Mutations in a minibinder against a Deinococcus DUF6756 family protein

A tryptophan in a surface loop is the most distinctive residue of this site on the target, a DUF6756 family protein from an unclassified Deinococcus. An 82-residue minibinder meets it and the surrounding polar surface with two helices. All structures and effects described here come from computation, not from experiment.

Target sequence, possibly one domain of the protein: MRTSVMEAIKALGINPDTLVAVRLTQYDAVLGKILETFTTLGQRGKNNSWLWEHFRGQKAVYSTKGRNNLDALESLIADNKRVWFLAEDWEGNKKRGNYWLFEGSPDSIVSVIRELHHLEYYIAAKDFSWLICENHHNNLIGVGELMCNRIDGLQQGKK

Starting binder: GRAELEAEYERVWAEKRVVAREFMELVRGYRERRRAREARGDDGEAARRDDRDFEAEAARYFERHYGLKERKEELELLLAQQ

Predicted complex (target, then binder):
Amino acid sequence: MRTSVMEAIKALGINPDTLVAVRLTQYDAVLGKILETFTTLGQRGKNNSWLWEHFRGQKAVYSTKGRNNLDALESLIADNKRVWFLAEDWEGNKKRGNYWLFEGSPDSIVSVIRELHHLEYYIAAKDFSWLICENHHNNLIGVGELMCNRIDGLQQGKK
Amino acid sequence: GRAELEAEYERVWAEKRVVAREFMELVRGYRERRRAREARGDDGEAARRDDRDFEAEAARYFERHYGLKERKEELELLLAQQ
Repeated sequence: MRTSVMEAIKALGINPDTLVAVRLTQYDAVLGKILETFTTLGQRGKNNSWLWEHFRGQKAVYSTKGRNNLDALESLIADNKRVWFLAEDWEGNKKRGNYWLFEGSPDSIVSVIRELHHLEYYIAAKDFSWLICENHHNNLIGVGELMCNRIDGLQQGKK
Repeated sequence: GRAELEAEYERVWAEKRVVAREFMELVRGYRERRRAREARGDDGEAARRDDRDFEAEAARYFERHYGLKERKEELELLLAQQ
């Protein structure tokens, strides 16, 4: 997965400073904060699939009929200069767990998600105030008041 | 018993690795073909067929992967109960 993200950055001509792997010295702290803040799993969540089944707190859902949600995702996170990007590693690792953690701009992250196809991902605010992901039903799920308000606003604009 | 659960756990991890590597090769091959088509401006029926065939194959890999992840998590729970 890390190699696949780096290959996508190169193939798309993305400035590599706009999407970087989180250093190993920070990795456990940031991943742990995401899991503790947004899930009921805590640290165990690094070894779990489908974190979206275990979210805690206020949630909102955005759905598009048979369409890729990436245009909606991009608009929902555009106000942030940089965000945390959690990508599932299909191979996984018994010590590290299932996920790779990156930091980057919304534009670069959305471009990589579009290129890699069928990527399971989670995106969180740098201050851990919100999280958003896509489940296998093609629903965007937002967690935290700010993201829930953004999703509700987007839904109302769609009607 | 525990020994049988641990043996199955190792087999699930080994199979997850195979599925992941095969899927990455499927994706790499598809991206190379797509890039070549774009370079020559080919967006006809053969290009759309390749996209559809890739989606169908990818769906099978997703199914295998999620089944293995679910079994892995189940085994972790059972092993914690030993």

Binder helix 1 runs along the target loop from Trp90 to Lys94 and reaches target Glu7 and Glu115. Helix 2 also touches Trp90 and extends to the target's Ser49 and Trp50. Every mutation is in the binder, and each mutant is built on and compared with the template, the best design so far.

The W13Q mutant's predicted affinity is lower than the template's. In helix 1, Trp13 lies against target Gly92, Asn93 and Lys94, whereas the mutant cannot be placed reliably on the target. Glutamine probably lacks the broad, flat face needed to cover this stretch of loop.

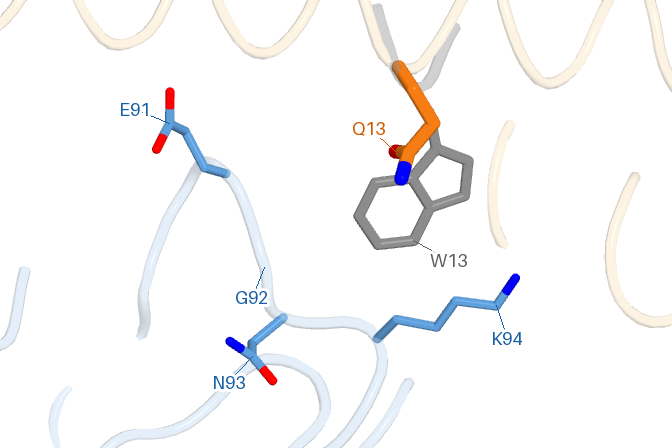
W13Q beside target Glu91, Gly92, Asn93 and Lys94, with the old side chain in gray, the new one in orange and the target's residues in blue. Each close-up shows one of several predicted models, with close polar atoms joined by dashes; the text goes by what most predictions agree on, which may be fewer bonds.

F62R makes the binder hold the target about as well as before in the model. Phe62, in helix 2, rests against target Trp90 and His118. Arginine keeps the Trp90 contact and hydrogen-bonds to His118, so its long chain and flat tip apparently substitute for the ring. The template keeps phenylalanine.

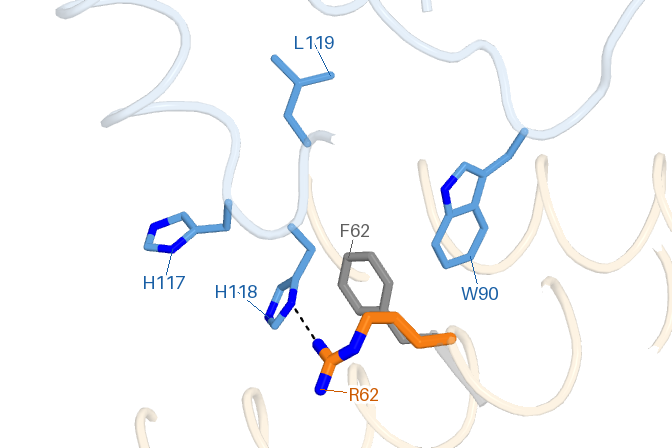
F62R with target Trp90, His117, His118 and Leu119.

E10K seems to hurt predicted binding. Glu10, in helix 1, forms a salt bridge with target Lys94, and the mutant has no dependable binding geometry. The likely cause is the loss of that pairing, perhaps compounded by putting like charges together.

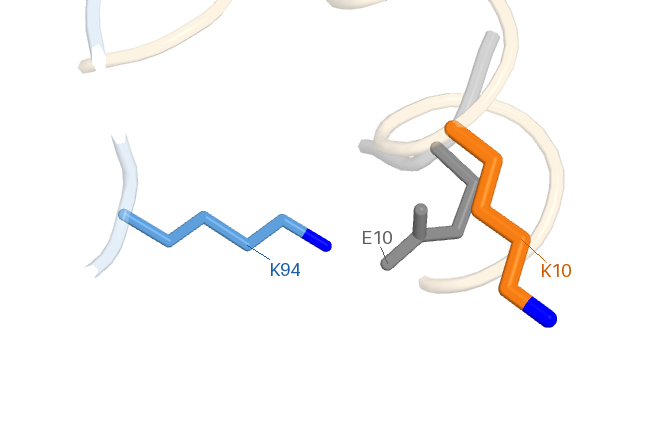
E10K with target Lys94.

A20L is a loss for computed binding. Ala20 of helix 1 fits against target Trp90 and Glu91, and with leucine the model finds no convincing complex. The helix probably approaches the loop too closely here to admit a branched side chain.

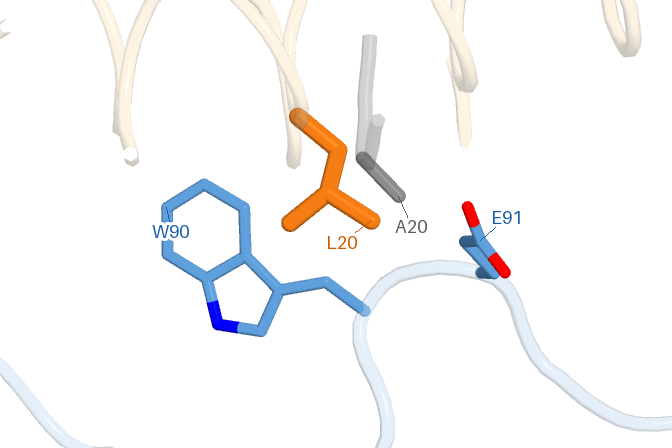
A20L with target Trp90 and Glu91.

The model suggests that E10W leaves affinity lower than before. The salt bridge to target Lys94 is again removed, and the binder's position becomes uncertain. Since a neutral aromatic also fares worse than glutamate, the missing negative charge is the simplest explanation for both results at position 10.

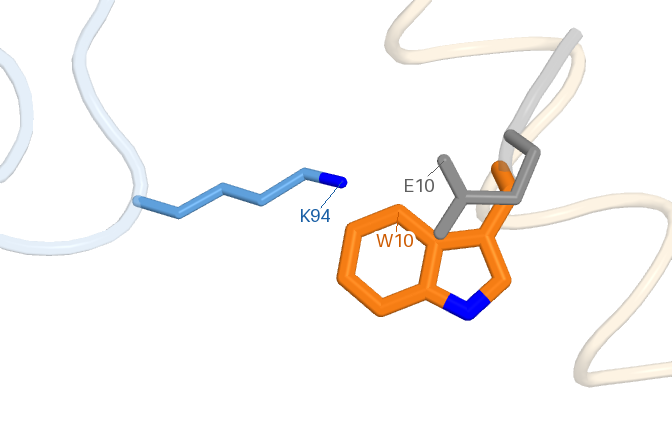
E10W with target Lys94.

A20D is expected to diminish affinity. It replaces the methyl group beside target Trp90 and Glu91 with a carboxylate, and no reliable arrangement emerges. Repulsion from Glu91 may contribute, but aspartate and leucine are both larger than alanine, which points to limited room.

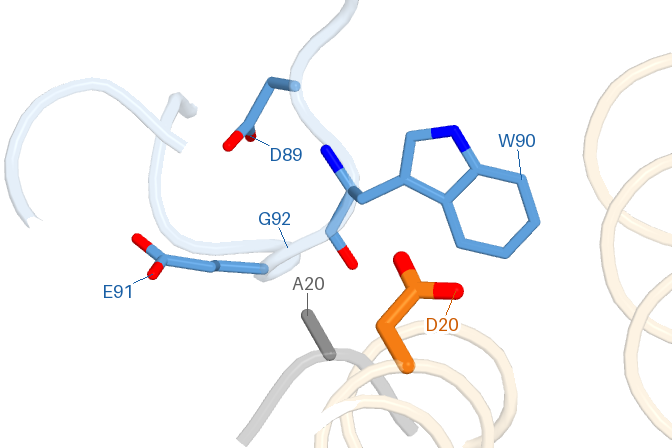
A20D with target Asp89, Trp90, Glu91 and Gly92.

The V19S, R21Y, F62L mutant has lower predicted affinity than the template. Binder Val19 and Phe62 normally flank target Trp90 from opposite helices, and Arg21 forms a salt bridge with target Glu91. The mutant cannot be positioned with confidence. Smaller side chains around the tryptophan and the lost charge pair could all matter, but their effects are not separated.

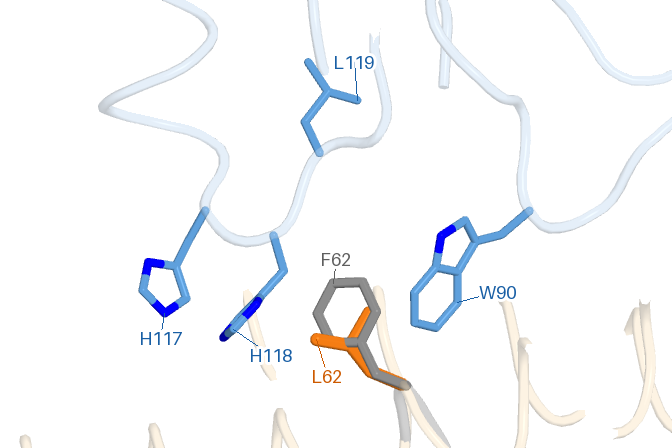
F62L with target Trp90, His117, His118 and Leu119, the mutant being laid onto the template's pose.

R31Y makes the modelled binder hold the target less well. Arg31, in helix 1, pairs with target Glu7 and lies against Glu115, while the tyrosine mutant has no well-defined placement. A bulky, uncharged ring may be a poor fit for this acidic patch.

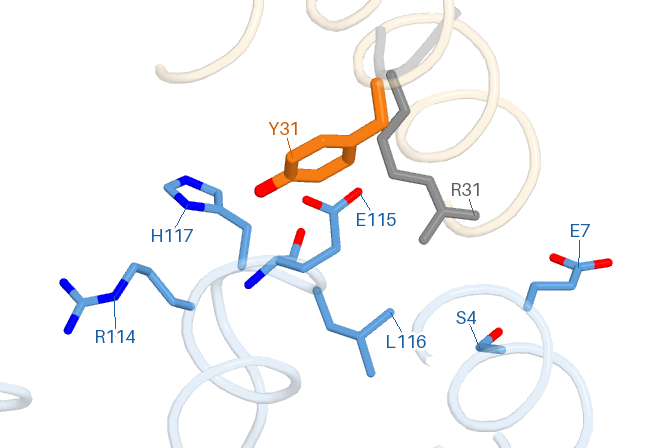
R31Y with target Ser4, Glu7, Arg114, Glu115, Leu116 and His117, the mutant being laid onto the template's pose.

K69V seems to help predicted binding. Lys69, in helix 2, touches and hydrogen-bonds to target Ser49 and forms salt bridges with Glu88 and Glu120. Valine gives up the polar interactions and sits against Ser49 and Trp50. A compact nonpolar contact with the indole is plausibly worth more than charge pairs made by a flexible lysine, which is costly to strip of water. This mutant becomes the template.

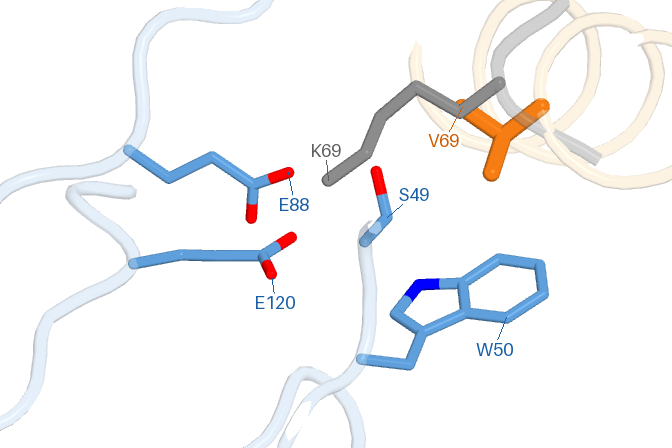
K69V with target Ser49, Trp50, Glu88 and Glu120.

Together, R34L, A58Y and F62S are a large loss for computed binding. In the current template, Arg34 of helix 1 touches and hydrogen-bonds to target His117. In helix 2, Ala58 grazes target His118, and Phe62 contacts Trp90 and His118. No trustworthy complex is obtained. Serine cannot cover Trp90 as phenylalanine or arginine does, and tyrosine may crowd His118, but no single mutation can be blamed.

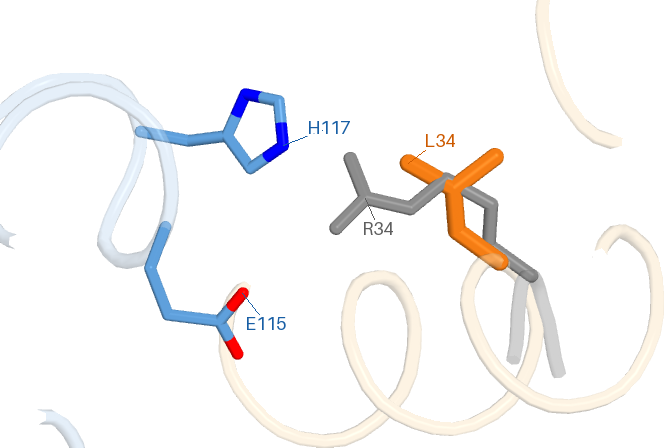
R34L with target Glu115 and His117, the mutant being laid onto the template's pose.

The model suggests that M24R, R31N and R34K together leave affinity higher than before. All lie in helix 1. Met24 only brushes target Ser4, whereas Arg24 forms a salt bridge with Glu91. Asn31 exchanges arginine's salt bridge to target Glu115 for hydrogen bonds to that residue's backbone and side chain and to His117. Lys34 makes no lasting contact in place of Arg34's hold on His117. Elsewhere, binder Phe54 comes to rest on His117, and binder Tyr66 switches its hydrogen bond from target Glu120 to Glu88. The gain belongs to the set, though it shows that position 31 can do without a positive charge in this setting. All three mutations enter the template.

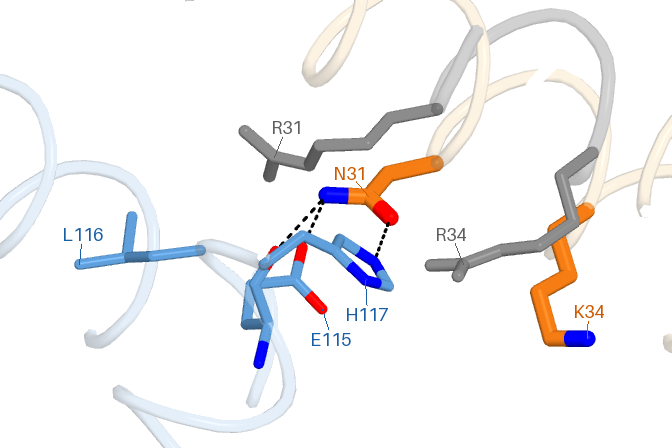
R31N and R34K with target Glu115, Leu116 and His117.

R35V is expected to diminish affinity. Arg35, in helix 1, now supplies a salt bridge to target Glu115, which the short, neutral valine cannot replace. Binder Tyr66 also returns from target Glu88 to Glu120. The lost charge pair is the most direct explanation, and arginine stays.

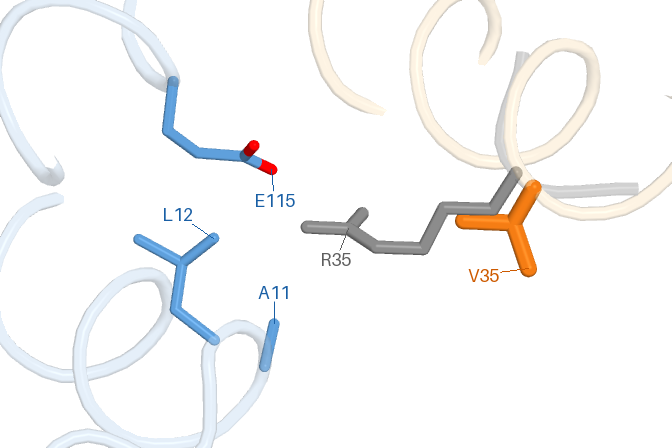
R35V with target Ala11, Leu12 and Glu115.

The E76N mutant's predicted affinity is far higher than the template's. Neither glutamate nor asparagine at this helix 2 position makes a persistent contact with the target, so local contacts do not explain the result. The changes lie elsewhere: binder Phe62 meets target Leu119, His65 hydrogen-bonds to target Glu88, and Tyr66 hydrogen-bonds to the Leu119 backbone. Meanwhile, binder Asn31 loses its bond to His117, Tyr61 leaves Trp90 and Tyr66 leaves Trp50. Helix 2 may be settling differently. The mutation is carried forward.

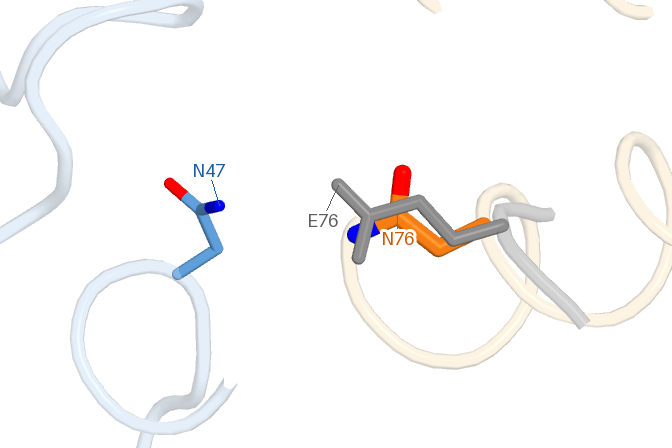
E76N with target Asn47.

V19Y, F23S and R35N together make predicted binding far worse. In helix 1, Val19 and Phe23 both touch target Trp90. Tyr19 loses that contact, Ser23 keeps it with a much smaller side chain, and Asn35 drops the salt bridge to target Glu115. Binder Arg28 separates from target Glu7, Phe62 moves from Leu119 to His118 and His136, and Tyr66 loses its bond to the Leu119 backbone. The change at position 35 agrees with R35V, but each mutation's share is unknown.

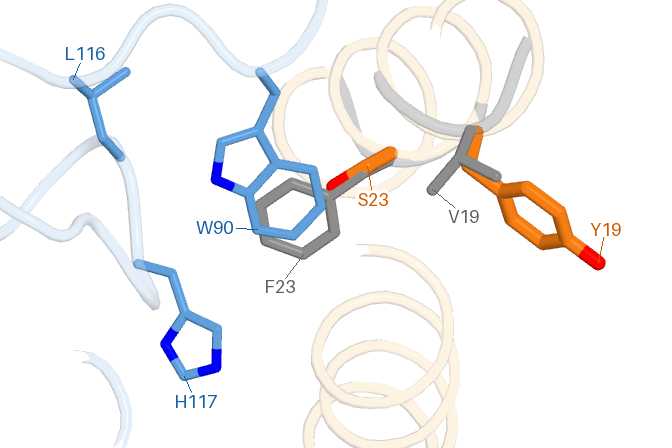
F23S and V19Y with target Trp90, Leu116 and His117.

F23L seems to hurt modelled binding. Leucine still touches target Trp90, as Phe23 does, but binder Val19 loses its own contact with it. Binder Phe62 leaves target Leu119, and Tyr66 trades its packing against Glu88 for Trp90. The aromatic ring probably supports the arrangement around the tryptophan better than a smaller side chain can.

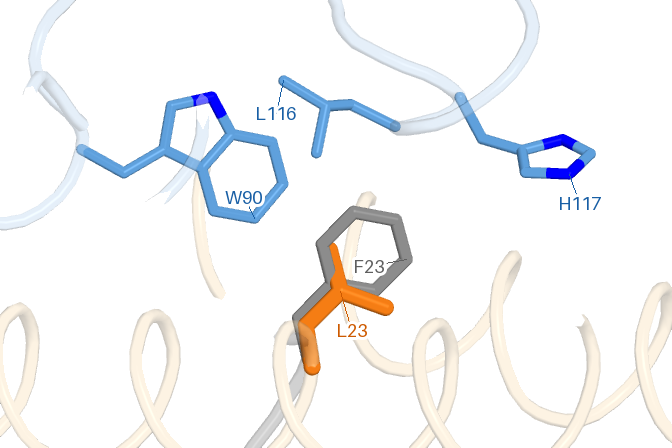
F23L with target Trp90, Leu116 and His117.

The best design carries M24R, R31N, R34K, K69V and E76N. Its interface is modelled with confidence and its predicted binding is far better than the starting binder's, although the salt bridge from Arg24 to target Glu91 is no longer evident.

Final binder: GRAELEAEYERVWAEKRVVAREFRELVRGYNERKRAREARGDDGEAARRDDRDFEAEAARYFERHYGLVERKEELNLLLAQQ

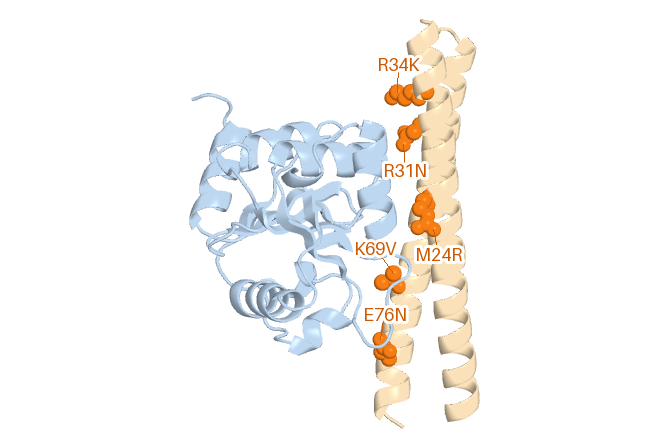
The final complex, with the target in pale blue, the binder in pale orange and the side chains that differ from the start as orange spheres.

The predictions favor a binder that surrounds target Trp90 closely, with an aromatic ring at position 23, a small alanine at 20 and phenylalanine or arginine at 62. Val19 and His65 complete this group in the final model, though neither is tested alone. Along the same target loop, they favor the broad ring of Trp13 and a negative charge at 10 facing Lys94. Target Glu115 is best served by arginine at 35, with asparagine at 31 as part of a favorable combination. In helix 2, they prefer a compact nonpolar residue at 69 against target Trp50 and, for reasons that remain unclear, asparagine over glutamate at 76. They argue against enlarging position 20, shrinking the aromatics at 13 and 23, placing tyrosine at 31, and removing the charges at 10 and 35.